# Designing a minibinder against a DUF1801 protein

The surface covered by the binder is built largely from strands and loops, with exposed tyrosines set among serines and positively charged side chains. It belongs to the target, a DUF1801 domain-containing protein from Micrococcales, whose sequence here may be a single domain.

Target sequence: MHIDHEATRPGSESAGSPIADYLETLTPFRAERIHAIYEVARNTAPEATEGVKYAMPALVFDGKGLLSVMSTKKHIGIYPYSSSVVEQLAEPLAALGVSTTKGAIQEPDSVVLPTEVVESIVRARLEQIRGR

Starting binder, 82 residues: SEEERRELQDELEDIRDDLYVIMALMKTYMANHNFMKGTVSIFAGDAAGEVLEFLSEVFIEENYAKLEEIVAIIERLIELLA

Here is the predicted structure of the unmutated complex.
């Protein structure tokens, strides 16, 4: 008996990686798009950890939701847990053809948000958490 | 005190914003609901599909409306603390 598959490390950022588990339930197309958004978010907020909020995978910072990204039938939902962050970016998002609600940014399959926009969402939320 | 007011405002805003995420998910589920109804009807028959759809719609719509009421109360409290 050997153990080499202990090298696949159950010790990733959280016990079991809720994001990775969620991505395994998706089509390759949606999984790749959502993975890319989470990677930009991790690079922007390297102190964040994985967790679960409201039965969704999430990046968490200081006990608060930083970002959840979920597949829906018609779009990818991006949830920064802050109506003020969504409102701050609603105009540039609308210019890209991306609609919003007070709690969600709704990325259609026809639009891939620029890296800078995802970074701005995450940075604004991170600074909000740090200022509270 | 002023610090206590600010902390309460921050807490109320956090709760409100979490509720907005939950409401966005519920709204998205309601928009996708007709797809699930068709699938259940094929496998379980039309009557079972209609009952499942009705219960799901009633549960989600009632809870969404309740969340809207709660958010409205939170918004008024934030305004009073301002």
């Amino acid at each position: 008996m050997h153990i080499d598959h202990e090298a696949t490390r159950p010790g990733s950022e959280s016990a079991g990686s809720p994001i990775a588990d969620y991505l395994e339930t998706l089509t390759p197309f949606r999984a790749e798009r959502i993975h890319a958004i989470y990677e930009v978010a991790r690079n922007t907020a390297p102190e964040a950890t994985e967790g679960v909020k409201y039965a969704m995978p999430a990046l968490v910072f200081d006990g608060k939701g930083l970002l959840s990204v979920m597949s829906t039938k018609k779009h990818i939902g991006i949830y920064p847990y802050s109506s003020s962050v969504v409102e701050q970016l609603a105009e540039p998002l609308a210019a890209l053809g991306v609609s919003t609600t007070k709690g969600a940014i709704q990325e259609p399959d026809s639009v891939v948000l620029p890296t800078e926009v995802v970074e701005s969402i995450v940075r604004a939320r991170l600074e909000q958490i740090r200022g509270r | 005190s002023e610090e206590e007011r600010r902390e309460l405002q921050d807490e109320l805003e956090d709760i409100r914003d979490d509720l907005y995420v939950i409401m966005a998910l519920m709204k998205t589920y309601m928009a996708n609901h007709n797809f699930m109804k068709g699938t259940v009807s094929i496998f379980a028959g039309d009557a079972a599909g209609e009952v499942l759809e009705f219960l799901s719609e009633v549960f989600i719509e009632e809870n969404y409306a309740k969340l809207e009421e709660i958010v409205a109360i939170i918004e008024r409290l934030i305004e009073l603390l301002a």

All structures here are computed, and each outcome reflects how a prediction rates the interface, with nothing measured.

At the start, the binder's first helix makes the contacts, running from the target's R132 and K64, past Y54 and S83, to T72 and K73. Each step makes one substitution in the running best, initially the starting design, and is compared with it. Substitutions are always in the binder.

## Along the first helix

What happens with D to N at position 14? The design ranks worse. The binder's D14 forms salt bridges with the target's K64 and R132, whereas the neutral asparagine only grazes K64. The pose shifts, and the binder's D10 and E13 also lose R132. The negative charge probably holds this end of the helix against the basic patch.

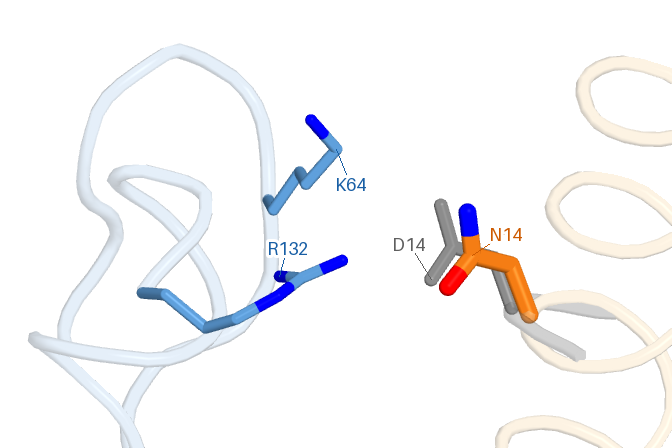
D to N at position 14 beside the target's K64 and R132, with the old side chain gray, the new one orange and target residues blue. Only one of the repeated predictions is pictured each time, with dashes for its possible hydrogen bonds; some don't hold up in repeat predictions, and the text doesn't count them.

How does V to T at position 21 fare? It ranks worse. Valine rests against the target's Y79 and Y81, while threonine keeps only Y81. Elsewhere, the binder's A24 gains contacts, but its R16 and N32 lose theirs. The two side chains are similar in shape, so the likely cost is a hydroxyl where the aromatic rings suit a methyl group.

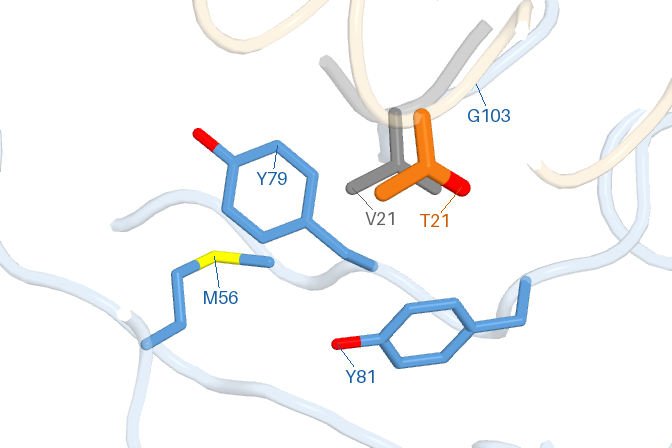
V to T at position 21, with the target's M56, Y79, Y81 and G103.

What about D to V at position 18? This substitution ranks far worse. Aspartate lies against the target's Y54 and hydrogen-bonds to it, but the valine design cannot be placed with confidence. Valine has no way to make that bond, which may explain the drop.

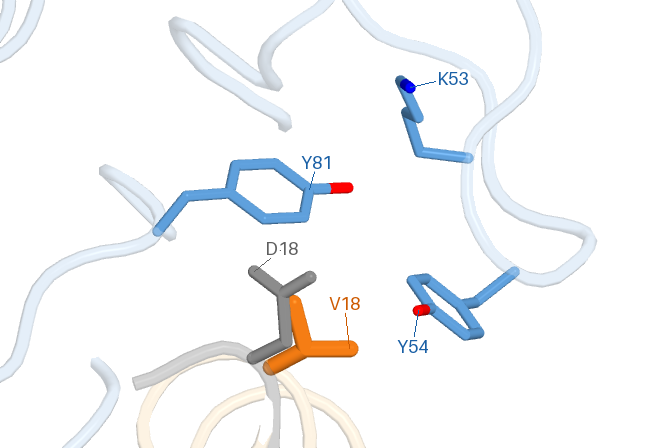
D to V at position 18, with the target's K53, Y54 and Y81.

Does Y to F at position 20 change the ranking? It stays about the same, and tyrosine is retained. Either ring sits against the target's S83 and K102, so the hydroxyl appears dispensable. The binder's D18 also gains a salt bridge to the target's K53, without a clear benefit.

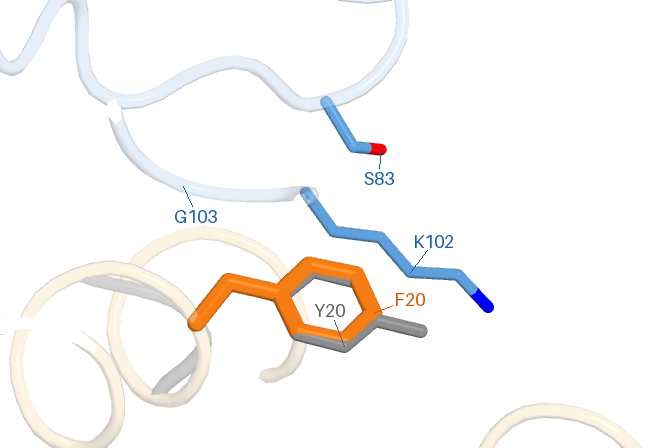
Y to F at position 20, with the target's S83, K102 and G103.

Where does T to E at position 28 leave the design? It ranks better and becomes the running best. Threonine touches the target's T72, and glutamate keeps that contact while adding a hydrogen bond to H75. The binder's A24 also settles against the target's Y79. The gain plausibly comes from a side chain long enough to bring an acceptor to the histidine.

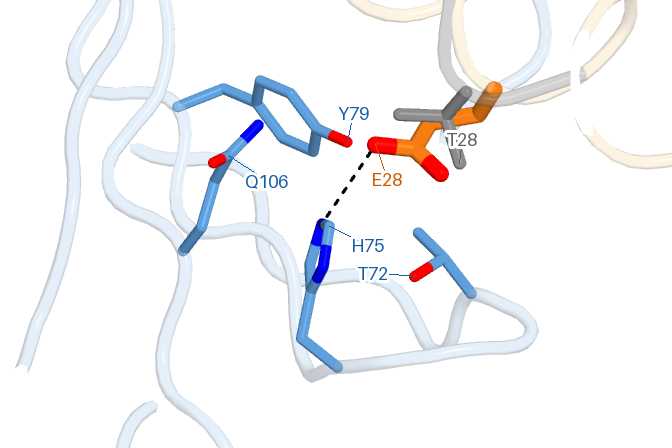
T to E at position 28, with the target's T72, H75, Y79 and Q106.

## The first helix and the tyrosine-rich face

With E28 in place, what does V to M at position 21 do? The result ranks far worse. Valine's fit against the target's Y79 and Y81 gives way to a complex with no reliable placement. Methionine is nonpolar but longer, and may not fit. Together with the threonine result, this suggests a site that needs something both small and nonpolar.

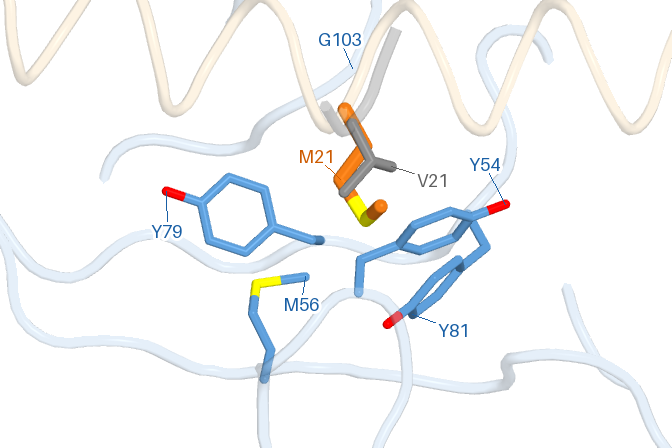
V to M at position 21, with the target's Y54, M56, Y79, Y81 and G103.

And A to L at position 24? The ranking is essentially unchanged, so alanine stays. Alanine touches the target's Y79, while leucine meets T101, G103 and A104 in a shifted pose. The binder's F35, M36 and I42 gain contacts, but its E28 loses the hydrogen bond to the target's H75. These gains and losses may cancel.

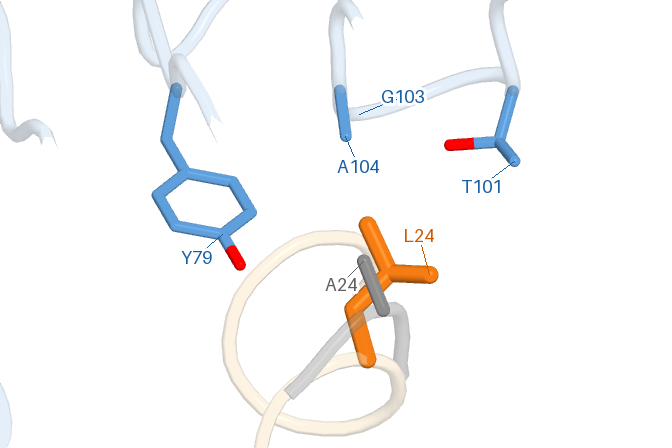
A to L at position 24, with the target's Y79, T101, G103 and A104.

How does the design respond to R to F at position 16? It ranks far worse. Arginine hydrogen-bonds to the target's S83, and with phenylalanine the prediction finds no dependable pose. A rigid, nonpolar ring may be ill-suited to this polar spot, though the lost bond alone hardly explains so large a drop.

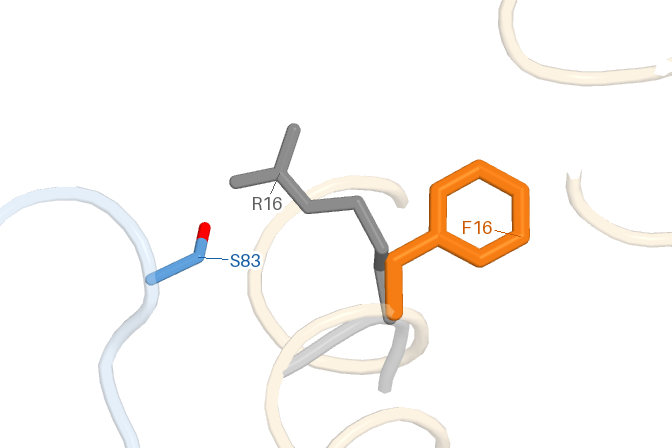
R to F at position 16, with the target's S83.

What follows from D to E at position 17? The longer acid ranks worse. Like aspartate, it touches the target's S82 and S83 and hydrogen-bonds to the side chain and backbone of S83. It also reaches Y81. Elsewhere, the binder's E28 adds a hydrogen bond to the target's Q106, while A24 loses Y79. The contacts do not explain the decline, though the extra length may strain the fit.

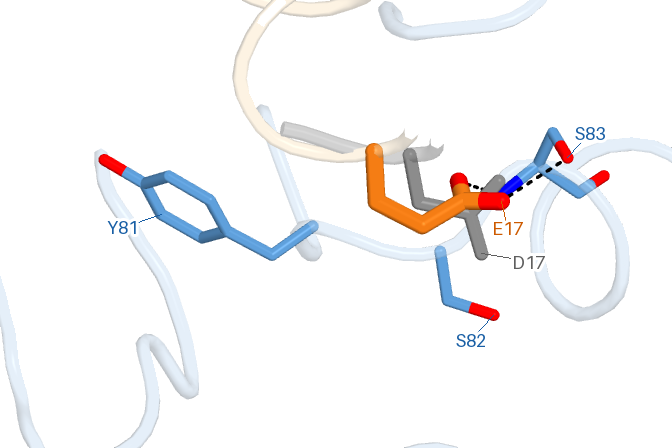
D to E at position 17, with the target's Y81, S82 and S83.

What is the effect of D to F at position 18? Here the design ranks far worse. In the running best, aspartate has a salt bridge to the target's K53 as well as its hydrogen bond to Y54. Phenylalanine still lies against Y54 but makes neither polar interaction. Since valine also fares badly, nonpolar contact seems a poor replacement for the carboxylate.

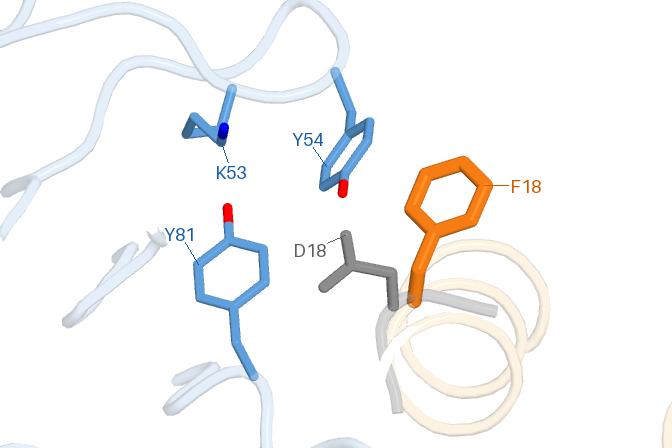
D to F at position 18, with the target's K53, Y54 and Y81.

Where does E to G at position 28 land? It ranks far worse than the running best. Glycine loses the hydrogen bond to the target's H75 and scarcely reaches T72. This supports the idea that reach matters here, and glycine's flexibility may also loosen the helix.

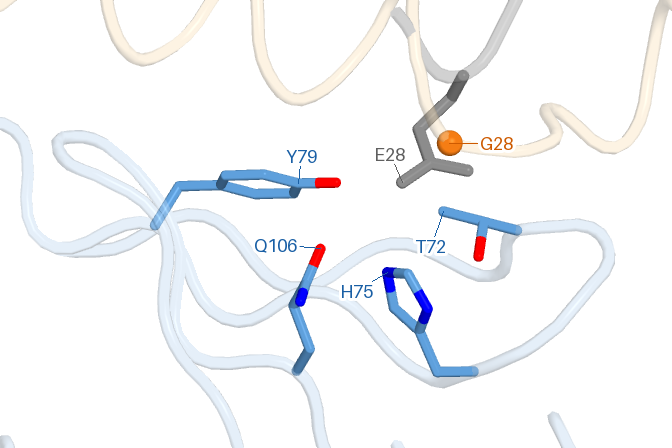
E to G at position 28, with the target's T72, H75, Y79 and Q106.

Does L to V at position 25 make a difference? The two designs rank about level, and leucine remains. Both side chains nestle against the target's M56 and Y79, so this nonpolar patch apparently tolerates a somewhat smaller partner.

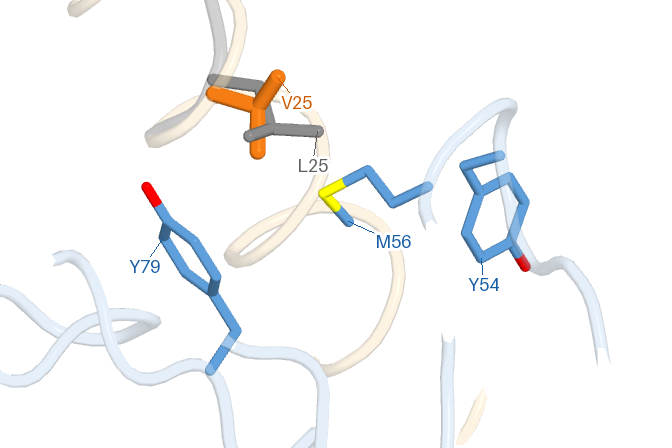
L to V at position 25, with the target's Y54, M56 and Y79.

How about D to T at position 17? Threonine ranks far worse. Aspartate is hydrogen-bonded to the target's S83, whereas the threonine design yields no trustworthy arrangement. Considering glutamate too, the site seems to favor a carboxylate, preferably at aspartate's length.

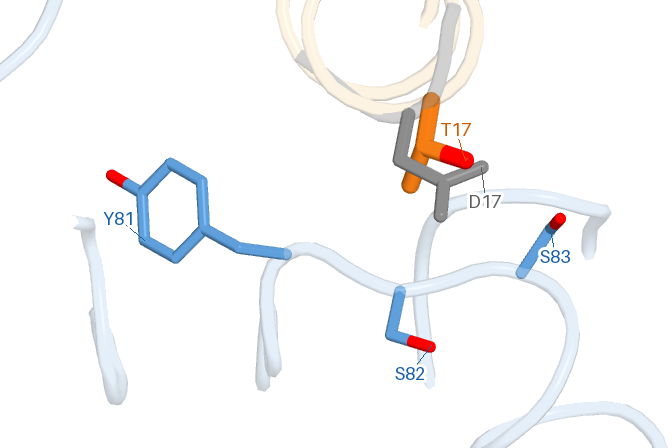
D to T at position 17, with the target's Y81, S82 and S83.

What comes of Y to Q at position 20? The design ranks far worse. Tyrosine covers the target's S83 and K102, but glutamine keeps only K102. Because phenylalanine holds its rank, the broad aromatic ring is probably what counts.

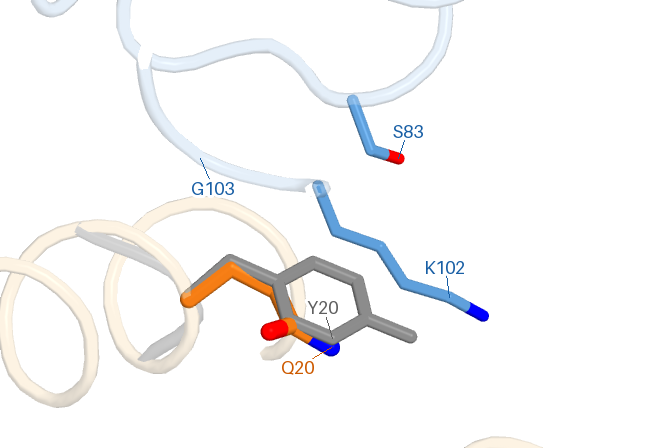
Y to Q at position 20, with the target's S83, K102 and G103.

## Positions on both helices

What does F to W at position 43, in the second helix, do? It ranks far better and, carrying E28 along, becomes the running best. Phenylalanine has no consistent contact with the target, while tryptophan lies against its P18, V52, A55, M56 and P57. The binder's F35 now meets the target's M70 and T72, and its M36 meets A55, although A24 loses Y79. The larger ring likely reaches this nonpolar patch and anchors the second helix.

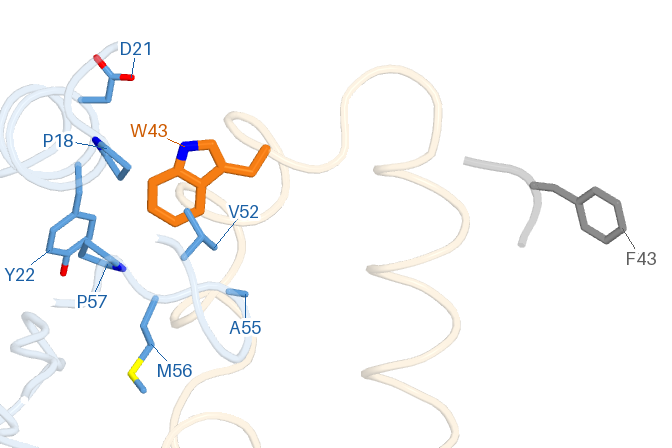
F to W at position 43, with the old binder laid onto the new pose and the target's P18, D21, Y22, V52, A55, M56 and P57.

With W43 present, how does Y to F at position 20 compare? Again it ranks about the same, and tyrosine is kept. The ring still meets the target's S83 and K102, and the binder's F35 adds a contact with S71. The hydroxyl seems to matter little in either background.

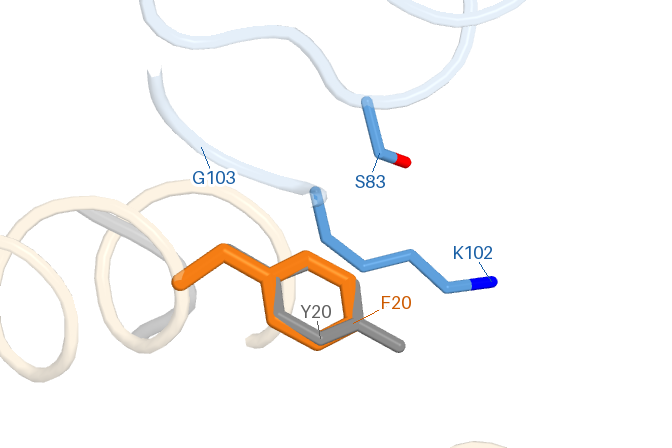
Y to F at position 20, with the target's S83, K102 and G103.

What happens with I to G at position 42? This step ranks far worse. Isoleucine leans on the target's T25, while glycine makes no lasting contact. The pose moves, and the binder's F35 and M36 lose their partners, though A24 regains the target's Y79. Removing the side chain may both cost packing and destabilize the helix that carries W43.

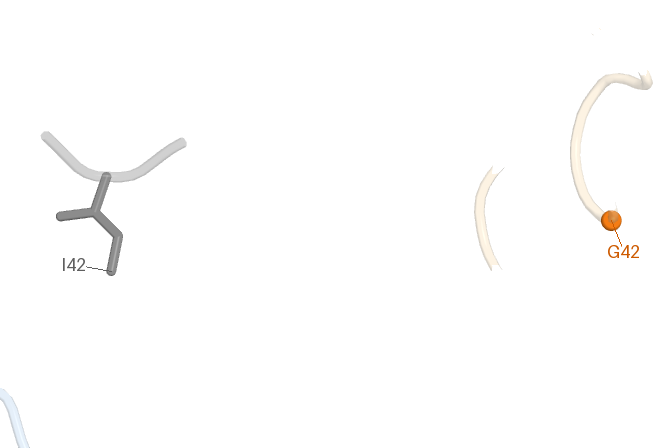
I to G at position 42, with the old binder laid onto the new pose and no target residue near enough to be drawn.

## The whole interface

The best design overall carries T to E at position 28 and F to W at position 43. It ranks far better than the start, and its interface is predicted with confidence.

Final binder: SEEERRELQDELEDIRDDLYVIMALMKEYMANHNFMKGTVSIWAGDAAGEVLEFLSEVFIEENYAKLEEIVAIIERLIELLA

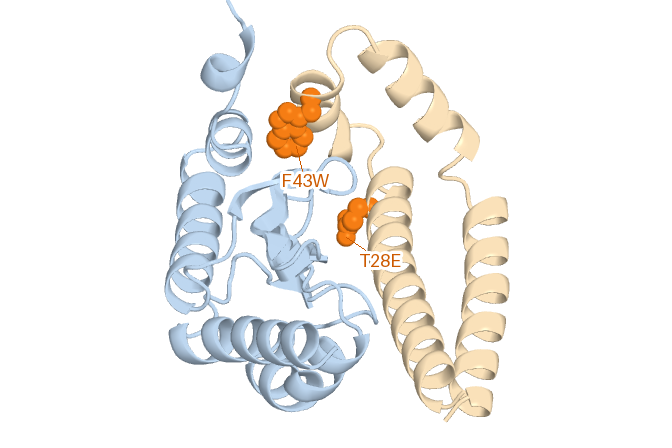
The final complex, with the target pale blue, the binder pale orange and the side chains that differ from the start as orange spheres.

On the binder's first helix, the predictions favor aspartate at position 14 for the target's K64 and R132, at 17 for S83, and at 18 for Y54. Arginine suits position 16, also beside S83. Position 20 needs an aromatic ring against K102 and S83, and position 21 a small nonpolar side chain against Y79 and Y81. Position 28 does best with glutamate reaching H75. There is more latitude at 24, with alanine or leucine, and at 25, with leucine or valine.

On the second helix, they favor tryptophan at position 43, against the target's nonpolar patch around A55 and P57, with isoleucine beside it at 42. The binder's F35, M36 and T39 also contact the target, though their individual contributions are untested.

The predictions argue against neutralizing the aspartates, lengthening the one at 17, putting phenylalanine at 16, removing the ring at 20, making 21 longer or polar, and placing glycine at 28 or 42.